# Side-chain replacements in a minibinder for molybdenum cofactor guanylyltransferase

The target was molybdenum cofactor guanylyltransferase from Gammaproteobacteria, an enzyme that attaches a guanine nucleotide to the molybdenum cofactor. Its site consisted mostly of loops and neighbouring helices.

Target sequence: MARNNIQAEDVTAVILAGGEGRRMQGRDKGLITWNQRPLIEYALETIPSDIAHTLISCNRNIANYQDYGETVQDSGELFQGPLAGIHAAMQRTTTPYIMVIPCDTPLAPKNILLHLITTLNASNADICYVDDGERKQYLFALIRTNLLFSLNEYLSSGNRQVHRWYKQNNYVEANLHGQQLAFKNVNSNAEL

Starting binder, 85 residues: NHMTREERRAHLALMNFSLKEYIAQLQEDLAVALAAREENRARAAVGNTEATQEKERRIESEIKLIQEAIEEAQRELAEVQRRMQ

Co-folded model of the target and the binder:
Amino acid sequence: MARNNIQAEDVTAVILAGGEGRRMQGRDKGLITWNQRPLIEYALETIPSDIAHTLISCNRNIANYQDYGETVQDSGELFQGPLAGIHAAMQRTTTPYIMVIPCDTPLAPKNILLHLITTLNASNADICYVDDGERKQYLFALIRTNLLFSLNEYLSSGNRQVHRWYKQNNYVEANLHGQQLAFKNVNSNAEL
Amino acid sequence: NHMTREERRAHLALMNFSLKEYIAQLQEDLAVALAAREENRARAAVGNTEATQEKERRIESEIKLIQEAIEEAQRELAEVQRRMQ
């Protein structure tokens, strides 16, 4: 029995366009080209046209990213890692769900939100992330925004690891076994 | 992970649909990469530089990854279709 009736119109998409500083590799991978296009354009193609809103989590090159959508910046030094961007997006959004996608996986399936929604709708979970059969792809996720308090407590305690926060909550995995190469990251330092 | 028979059948149907769309996506990406390779080779025929040589290697790496992803997705699609029967 379906527990939810999530539609794309209930979702804010959040593209993790890059971290700041040495701990996050320090480069804005979203503006580097792969197969003749900036990586951010591939991430945008995974977002259906009926999404409620799109936010781009970035702390550098803000004007460039604003050509692609509304930007959001991390809320300071206390919060680090990908969860800092997710937290900032949760504070901005009015939708009940956030879709999280990175900007460095140009082969990611355009229908990834369909997998996440279908899996979460069939469950009682608040978080869905992708399992590609080799690795858990924690940065391809659908997360209920009412978890903002839980995330705030987690980050305020000095934590930052994505999978540990997910495991503190009700979660489910979307099965994309056999599509491991879809989630292959582009190494921006090796690409010119 | 405690899937009923009906949930398993629905999941296989979703995988079948999504893999077909994904393969079509990858085939379009491959066509773009192949066209880019031909364009760069035309430029190199007029004047082969370090820039055209580096672009050739980069495009070849992109093509290889796309081709491998197509093969992987095709193998999984065949397995999903077998399990649906």

The binder's first helix lay along target L107 to T118, while its second met target W34, N35 and the stretch from G178 to K184. All structures and effects on binding were computational judgements drawn from predicted interfaces, and none was measured. Each step modified the best design so far, called the parent sequence, and was compared with it.

## Step 1: S18->G and E62->D

With S18->G and E62->D, predicted binding was far weaker. Binder S18 had hydrogen-bonded to target N111 and H115, and binder E62 to the backbone of target N35. No reliable pose remained, perhaps because glycine lacks the hydroxyl and destabilizes helices, while aspartate has less reach.

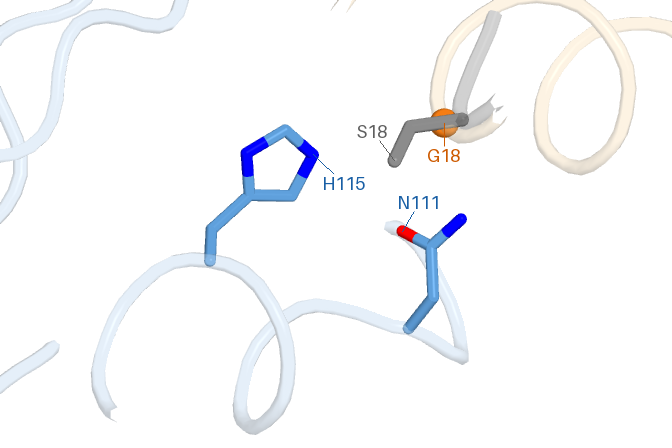
S18->G overlaid on the parent pose, with the old side chain gray, the new residue orange, and target N111 and H115 blue. These views use one predicted model apiece and draw its polar contacts as dashes; some don't hold up in repeat predictions, and the text doesn't count them.

## Step 2: L14->V and A36->T

L14->V with A36->T was predicted to be very damaging. Binder L14 had nestled against target L114, H115 and T118, and binder A36 against target Q36. Both replacements branch near the backbone, which helices accommodate poorly, and valine may have fallen short of its partners.

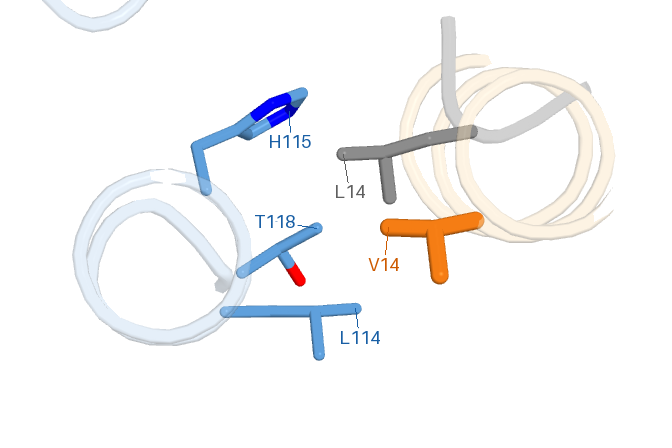
L14->V beside target L114, H115 and T118.

## Step 3: E21->W and E68->R

The predicted effect of E21->W and E68->R was strongly negative. Binder E21 had hydrogen-bonded to target N111, whereas binder E68 only grazed target L181. Either the bulky ring or the loss of negative charge could explain why the binder was no longer placed reliably.

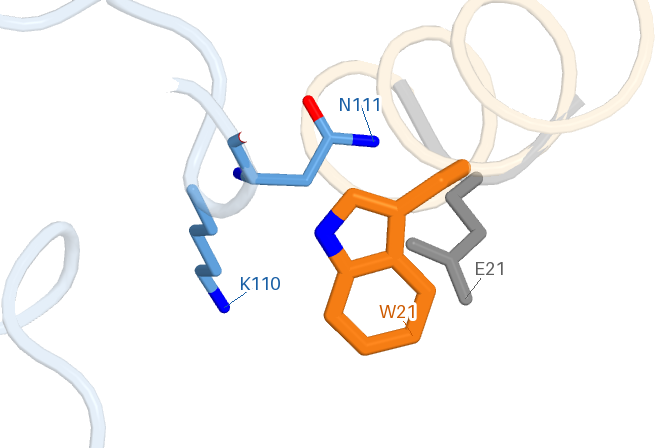
E21->W overlaid on the parent pose near target K110 and N111.

## Step 4: Y22->W and Q25->D

Predicted binding weakened sharply with Y22->W and Q25->D. Binder Y22 had hydrogen-bonded to the target backbone at L107 while resting on P109 and A182. Binder Q25 had bonded to the same backbone at A108 and K110. Such bonds need precise geometry, which a larger ring and a shorter acid probably could not reproduce.

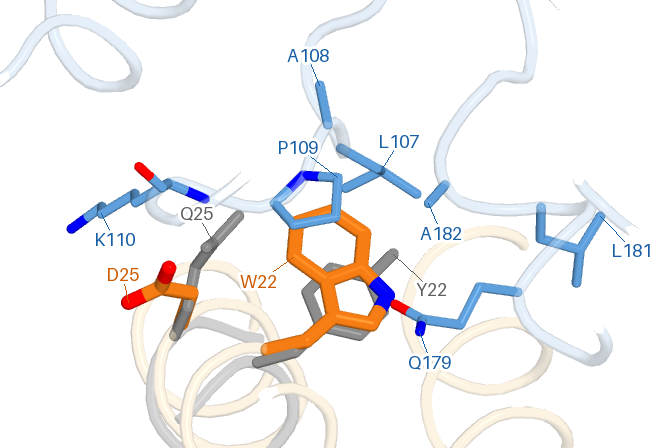
Y22->W and Q25->D overlaid on the parent pose along target L107 to K110.

## Step 5: Q25->E, Q27->L and K55->E

Together, Q25->E, Q27->L and K55->E had a large negative predicted effect. Binder Q27 had made no stable target contact, and K55 very little, so suspicion fell on position 25. Glutamate keeps glutamine's shape but cannot donate a hydrogen bond to a backbone carbonyl.

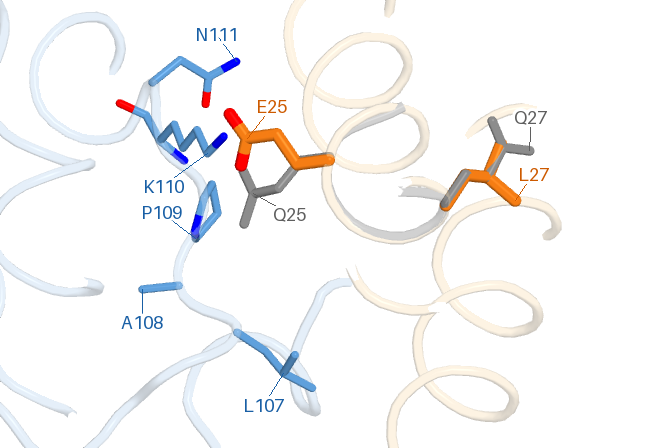
Q25->E and Q27->L overlaid on the parent pose, with target A108 and K110.

## Step 6: Y22->S, E68->R and E76->R

Y22->S, E68->R and E76->R were predicted to be severely damaging. Serine was probably too small to fill tyrosine's place against target P109 and A182. The arginines also reversed charges beside target L181 and G178, so the cause remained ambiguous.

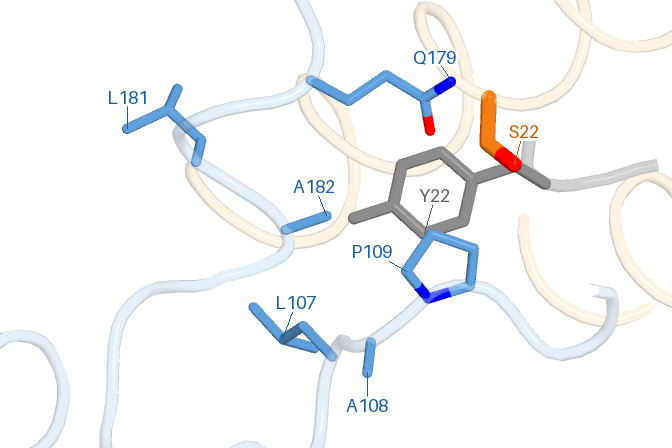
Y22->S near target L107, P109 and A182.

## Step 7: I66->M and E72->Q

With I66->M and E72->Q, predicted binding was far stronger, and both entered the parent sequence. Binder M66 still leaned on target W34, and binder L26 now reached target L107. Binder Q72 kept glutamate's hydrogen bonds to the backbone of target Q180 and L181 and added one to the Q180 side chain. An amide, which both donates and accepts, may have suited this segment better, although neither replacement was tested alone.

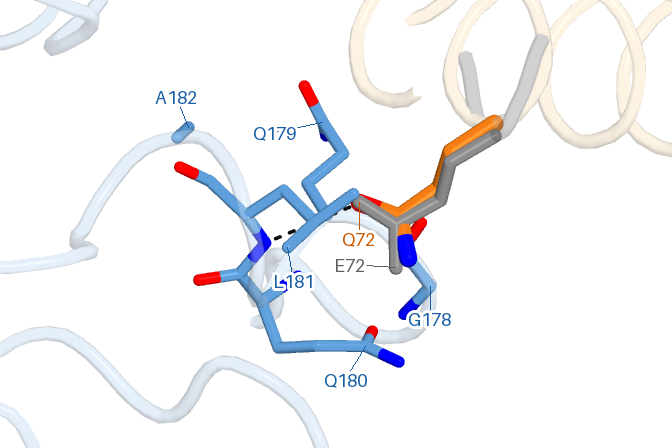
E72->Q against target G178 to A182.

## Step 8: L14->T and A33->N

L14->T and A33->N left predicted binding much weaker. Binder A33 had only brushed target N35, whereas binder L14 had covered target L114, H115 and T118. Like valine earlier, threonine may have been too short for that patch.

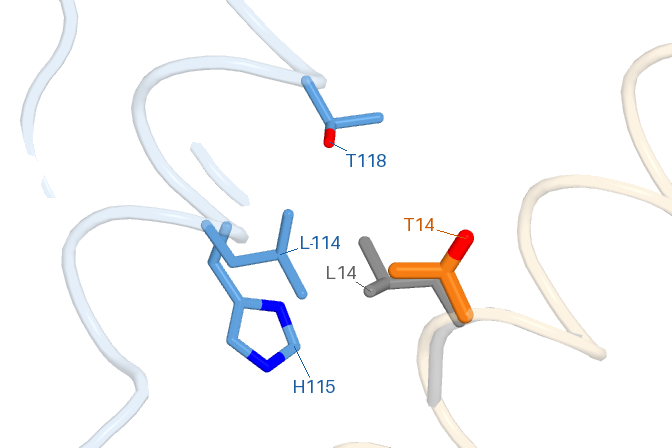
L14->T overlaid on the parent pose beside target L114, H115 and T118.

## Step 9: R58->Y, A69->Y and Q72->H

For R58->Y, A69->Y and Q72->H, the predicted effect was negative. Binder Y69 reached target L107 and bonded to the backbone of target L181, but binder H72 made none of glutamine's hydrogen bonds. Binder position 58 left target L192, and binder S18 lost its backbone bond to target N111. The new contacts apparently did not compensate.

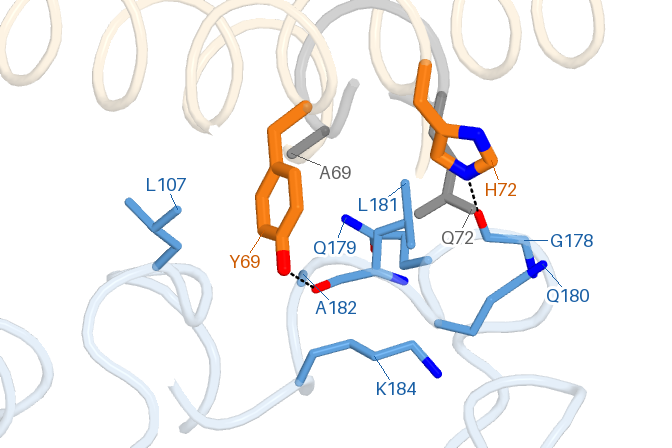
Q72->H and A69->Y with target L107, Q180 and L181.

## Step 10: Q72->E and E76->A

Q72->E with E76->A was predicted to be highly damaging. The pair removed the amide that bonded to target Q180 and trimmed the side chain lying on target G178, leaving no dependable pose. Since the starting binder had docked with E72, the loss of E76 probably contributed.

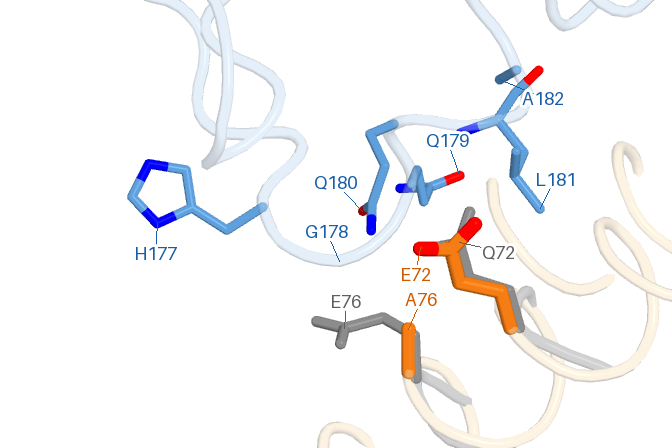
Q72->E and E76->A overlaid on the parent pose along target H177 to A182.

## Step 11: A36->Q, M66->L and Q72->H

A36->Q, M66->L and Q72->H were predicted to be tolerated, with little net change, and the parent sequence was retained. Binder position 36 still touched target Q36, while binder L66 contacted both W34 and L107 on the target. Binder H72 traded glutamine's hydrogen bonds for one to the backbone of target G178, so gains may have balanced losses.

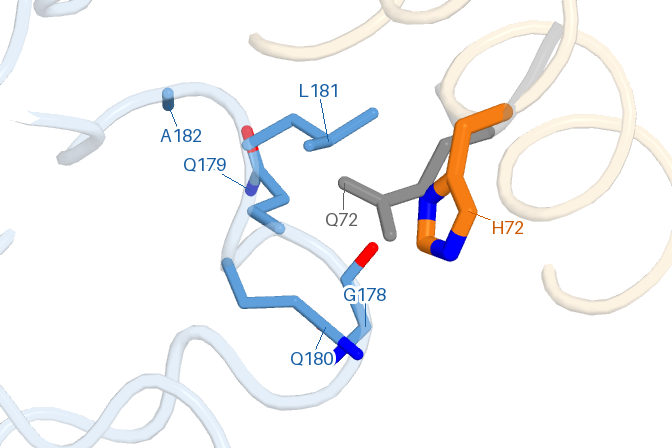
Q72->H beside target G178 to A182.

## Step 12: L65->M and A69->F

Predicted binding was weaker after L65->M and A69->F. Binder M65 exchanged target K184 for W34, and binder F69 spread across target L107, L181, A182 and K184. However, binder Q72 lost contact with target G178 and Q179, and binder S18 lost its backbone bond to target N111. The added bulk may have disturbed how the helices sat.

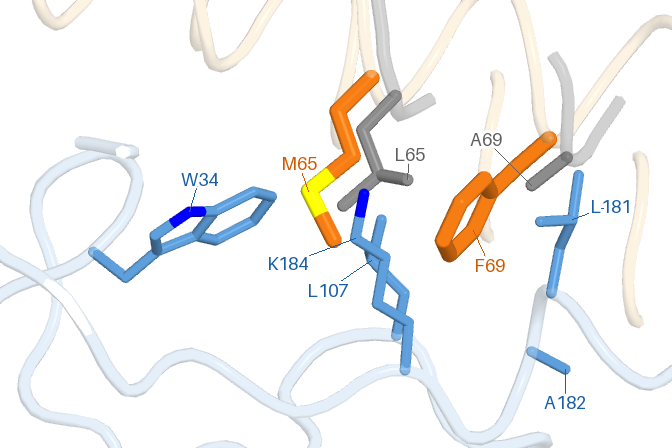
L65->M and A69->F among target W34, L107, L181 and K184.

## Step 13: L65->Y and E68->K

L65->Y and E68->K had a strongly negative predicted effect. Binder L65 had fitted against target L107 and K184, where tyrosine may have been too large. Like the earlier variants with a positive charge at binder position 68, this one could not be docked with confidence.

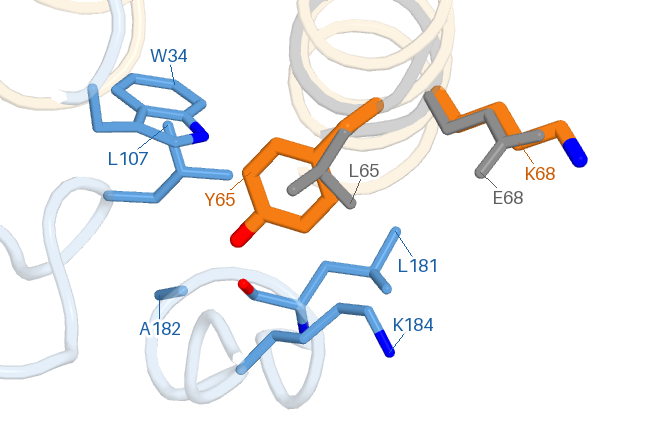
L65->Y and E68->K overlaid on the parent pose near target L107, L181 and K184.

## Step 14: N1->H, E38->A and E76->Y

N1->H, E38->A and E76->Y gave far weaker predicted binding. The pose shifted, and binder position 76 met target F149 instead of G178. Binder N1 and E38 had lacked stable target contacts, making the tyrosine the likeliest cause.

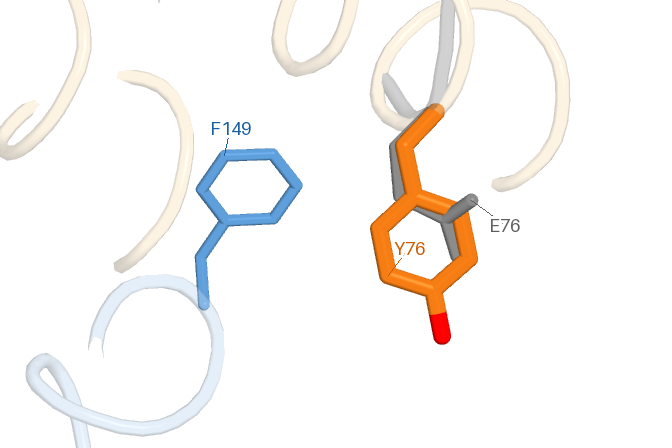
E76->Y near target F149, with the parent binder overlaid on the new pose.

## Step 15: M15->V, Y22->Q and E54->Y

M15->V, Y22->Q and E54->Y were predicted to do considerable damage. Of the original binder residues, only Y22 had been firmly engaged in the parent. Glutamine can form hydrogen bonds, but it probably could not replace the ring against target P109 and A182.

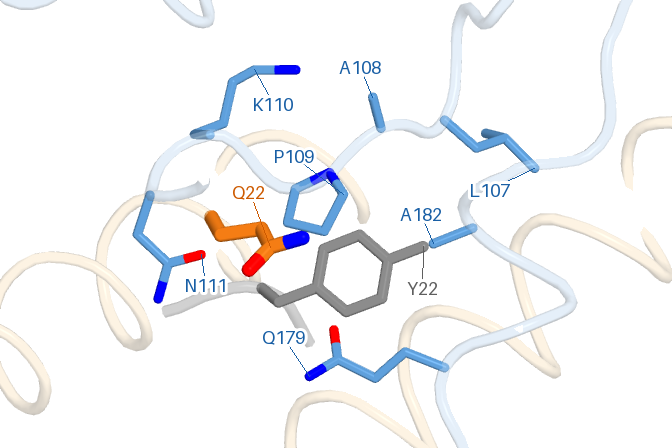
Y22->Q near target L107, P109 and A182.

## Step 16: Y22->V, V32->H and M66->N

Predicted binding fell steeply with Y22->V, V32->H and M66->N. Valine offered no hydroxyl for the backbone of target L107, and polar asparagine was probably a poor partner for target W34. Binder V32 had only skimmed target N35 and Q36.

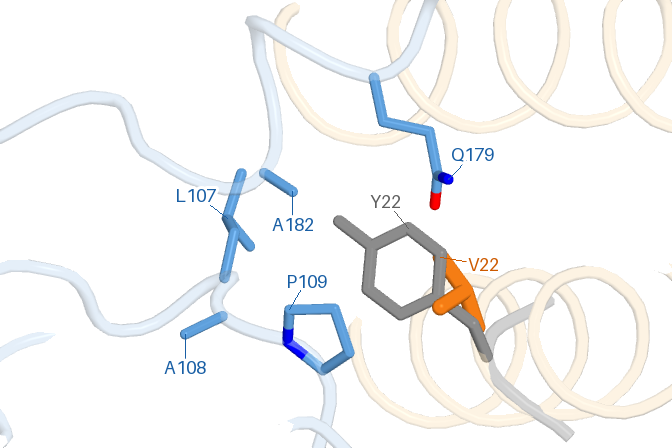
Y22->V overlaid on the parent pose near target L107, P109 and A182.

## Step 17: D29->Y, R58->E and M66->I

D29->Y, R58->E and M66->I were predicted to be advantageous and were carried forward. Binder Y29 kept its backbone bond to target N35, laid its ring against target Y42 and L107, and hydrogen-bonded to target E45. Nearby, binder E28 gained a salt bridge with target K110. Binder I66 stayed on target W34, while binder E58 made no lasting contact. Tyrosine thus offered the most plausible explanation, although it was not tested alone.

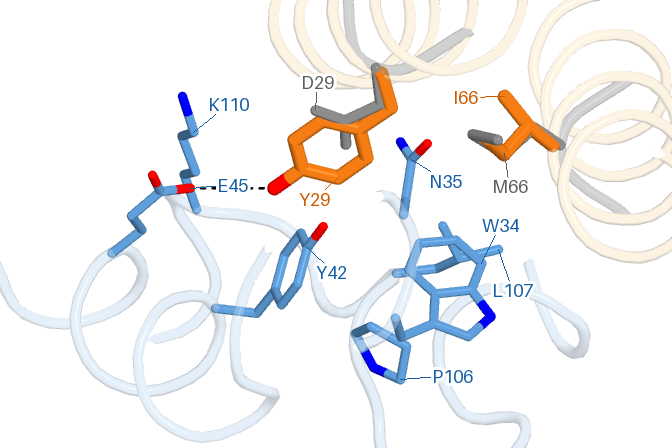
D29->Y and M66->I with target W34, Y42, E45 and L107.

## The resulting design

Step 17 gave the best design overall, with far stronger predicted binding than the start. Position 66 had returned to isoleucine, leaving D29->Y, R58->E and E72->Q as the net replacements.

Final binder: NHMTREERRAHLALMNFSLKEYIAQLQEYLAVALAAREENRARAAVGNTEATQEKEREIESEIKLIQEAIEQAQRELAEVQRRMQ

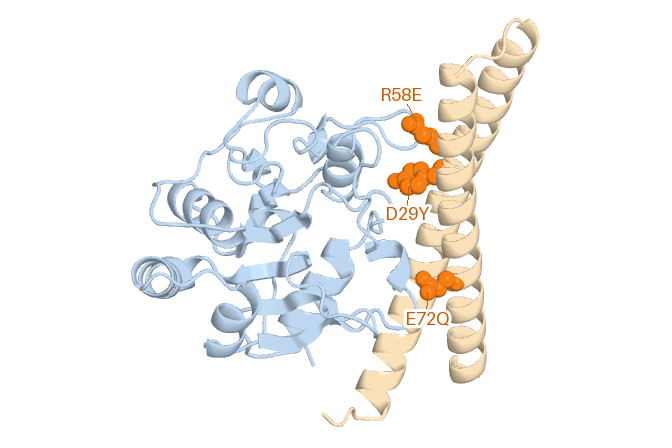
The final complex, with the target pale blue, the binder pale orange, and side chains that differ from the start as orange spheres.

## What this target wants from a binder

On the binder's first helix, the predictions favored leucine at 14 against the target's L114 patch, serine at 18 beside target H115, and tyrosine at 22 and glutamine at 25 for hydrogen bonds to the target's loop backbone. Tyrosine at 29 extended the interface to target Y42 and E45.

On the second helix, they favored glutamate at 62 and 76, leucine at 65, a nonpolar side chain at 66 against target W34, and alanine at 69. Glutamine at 72 suited the backbone of target Q180 and L181, although histidine was tolerated in one combination.

The predictions disfavored variants that shortened binder residue 14, replaced Y22 or E76, or introduced an acid at 25, aromatic bulk at 65 or 69, or a positive charge at 68. Because replacements always came in groups, each of these preferences remains an inference.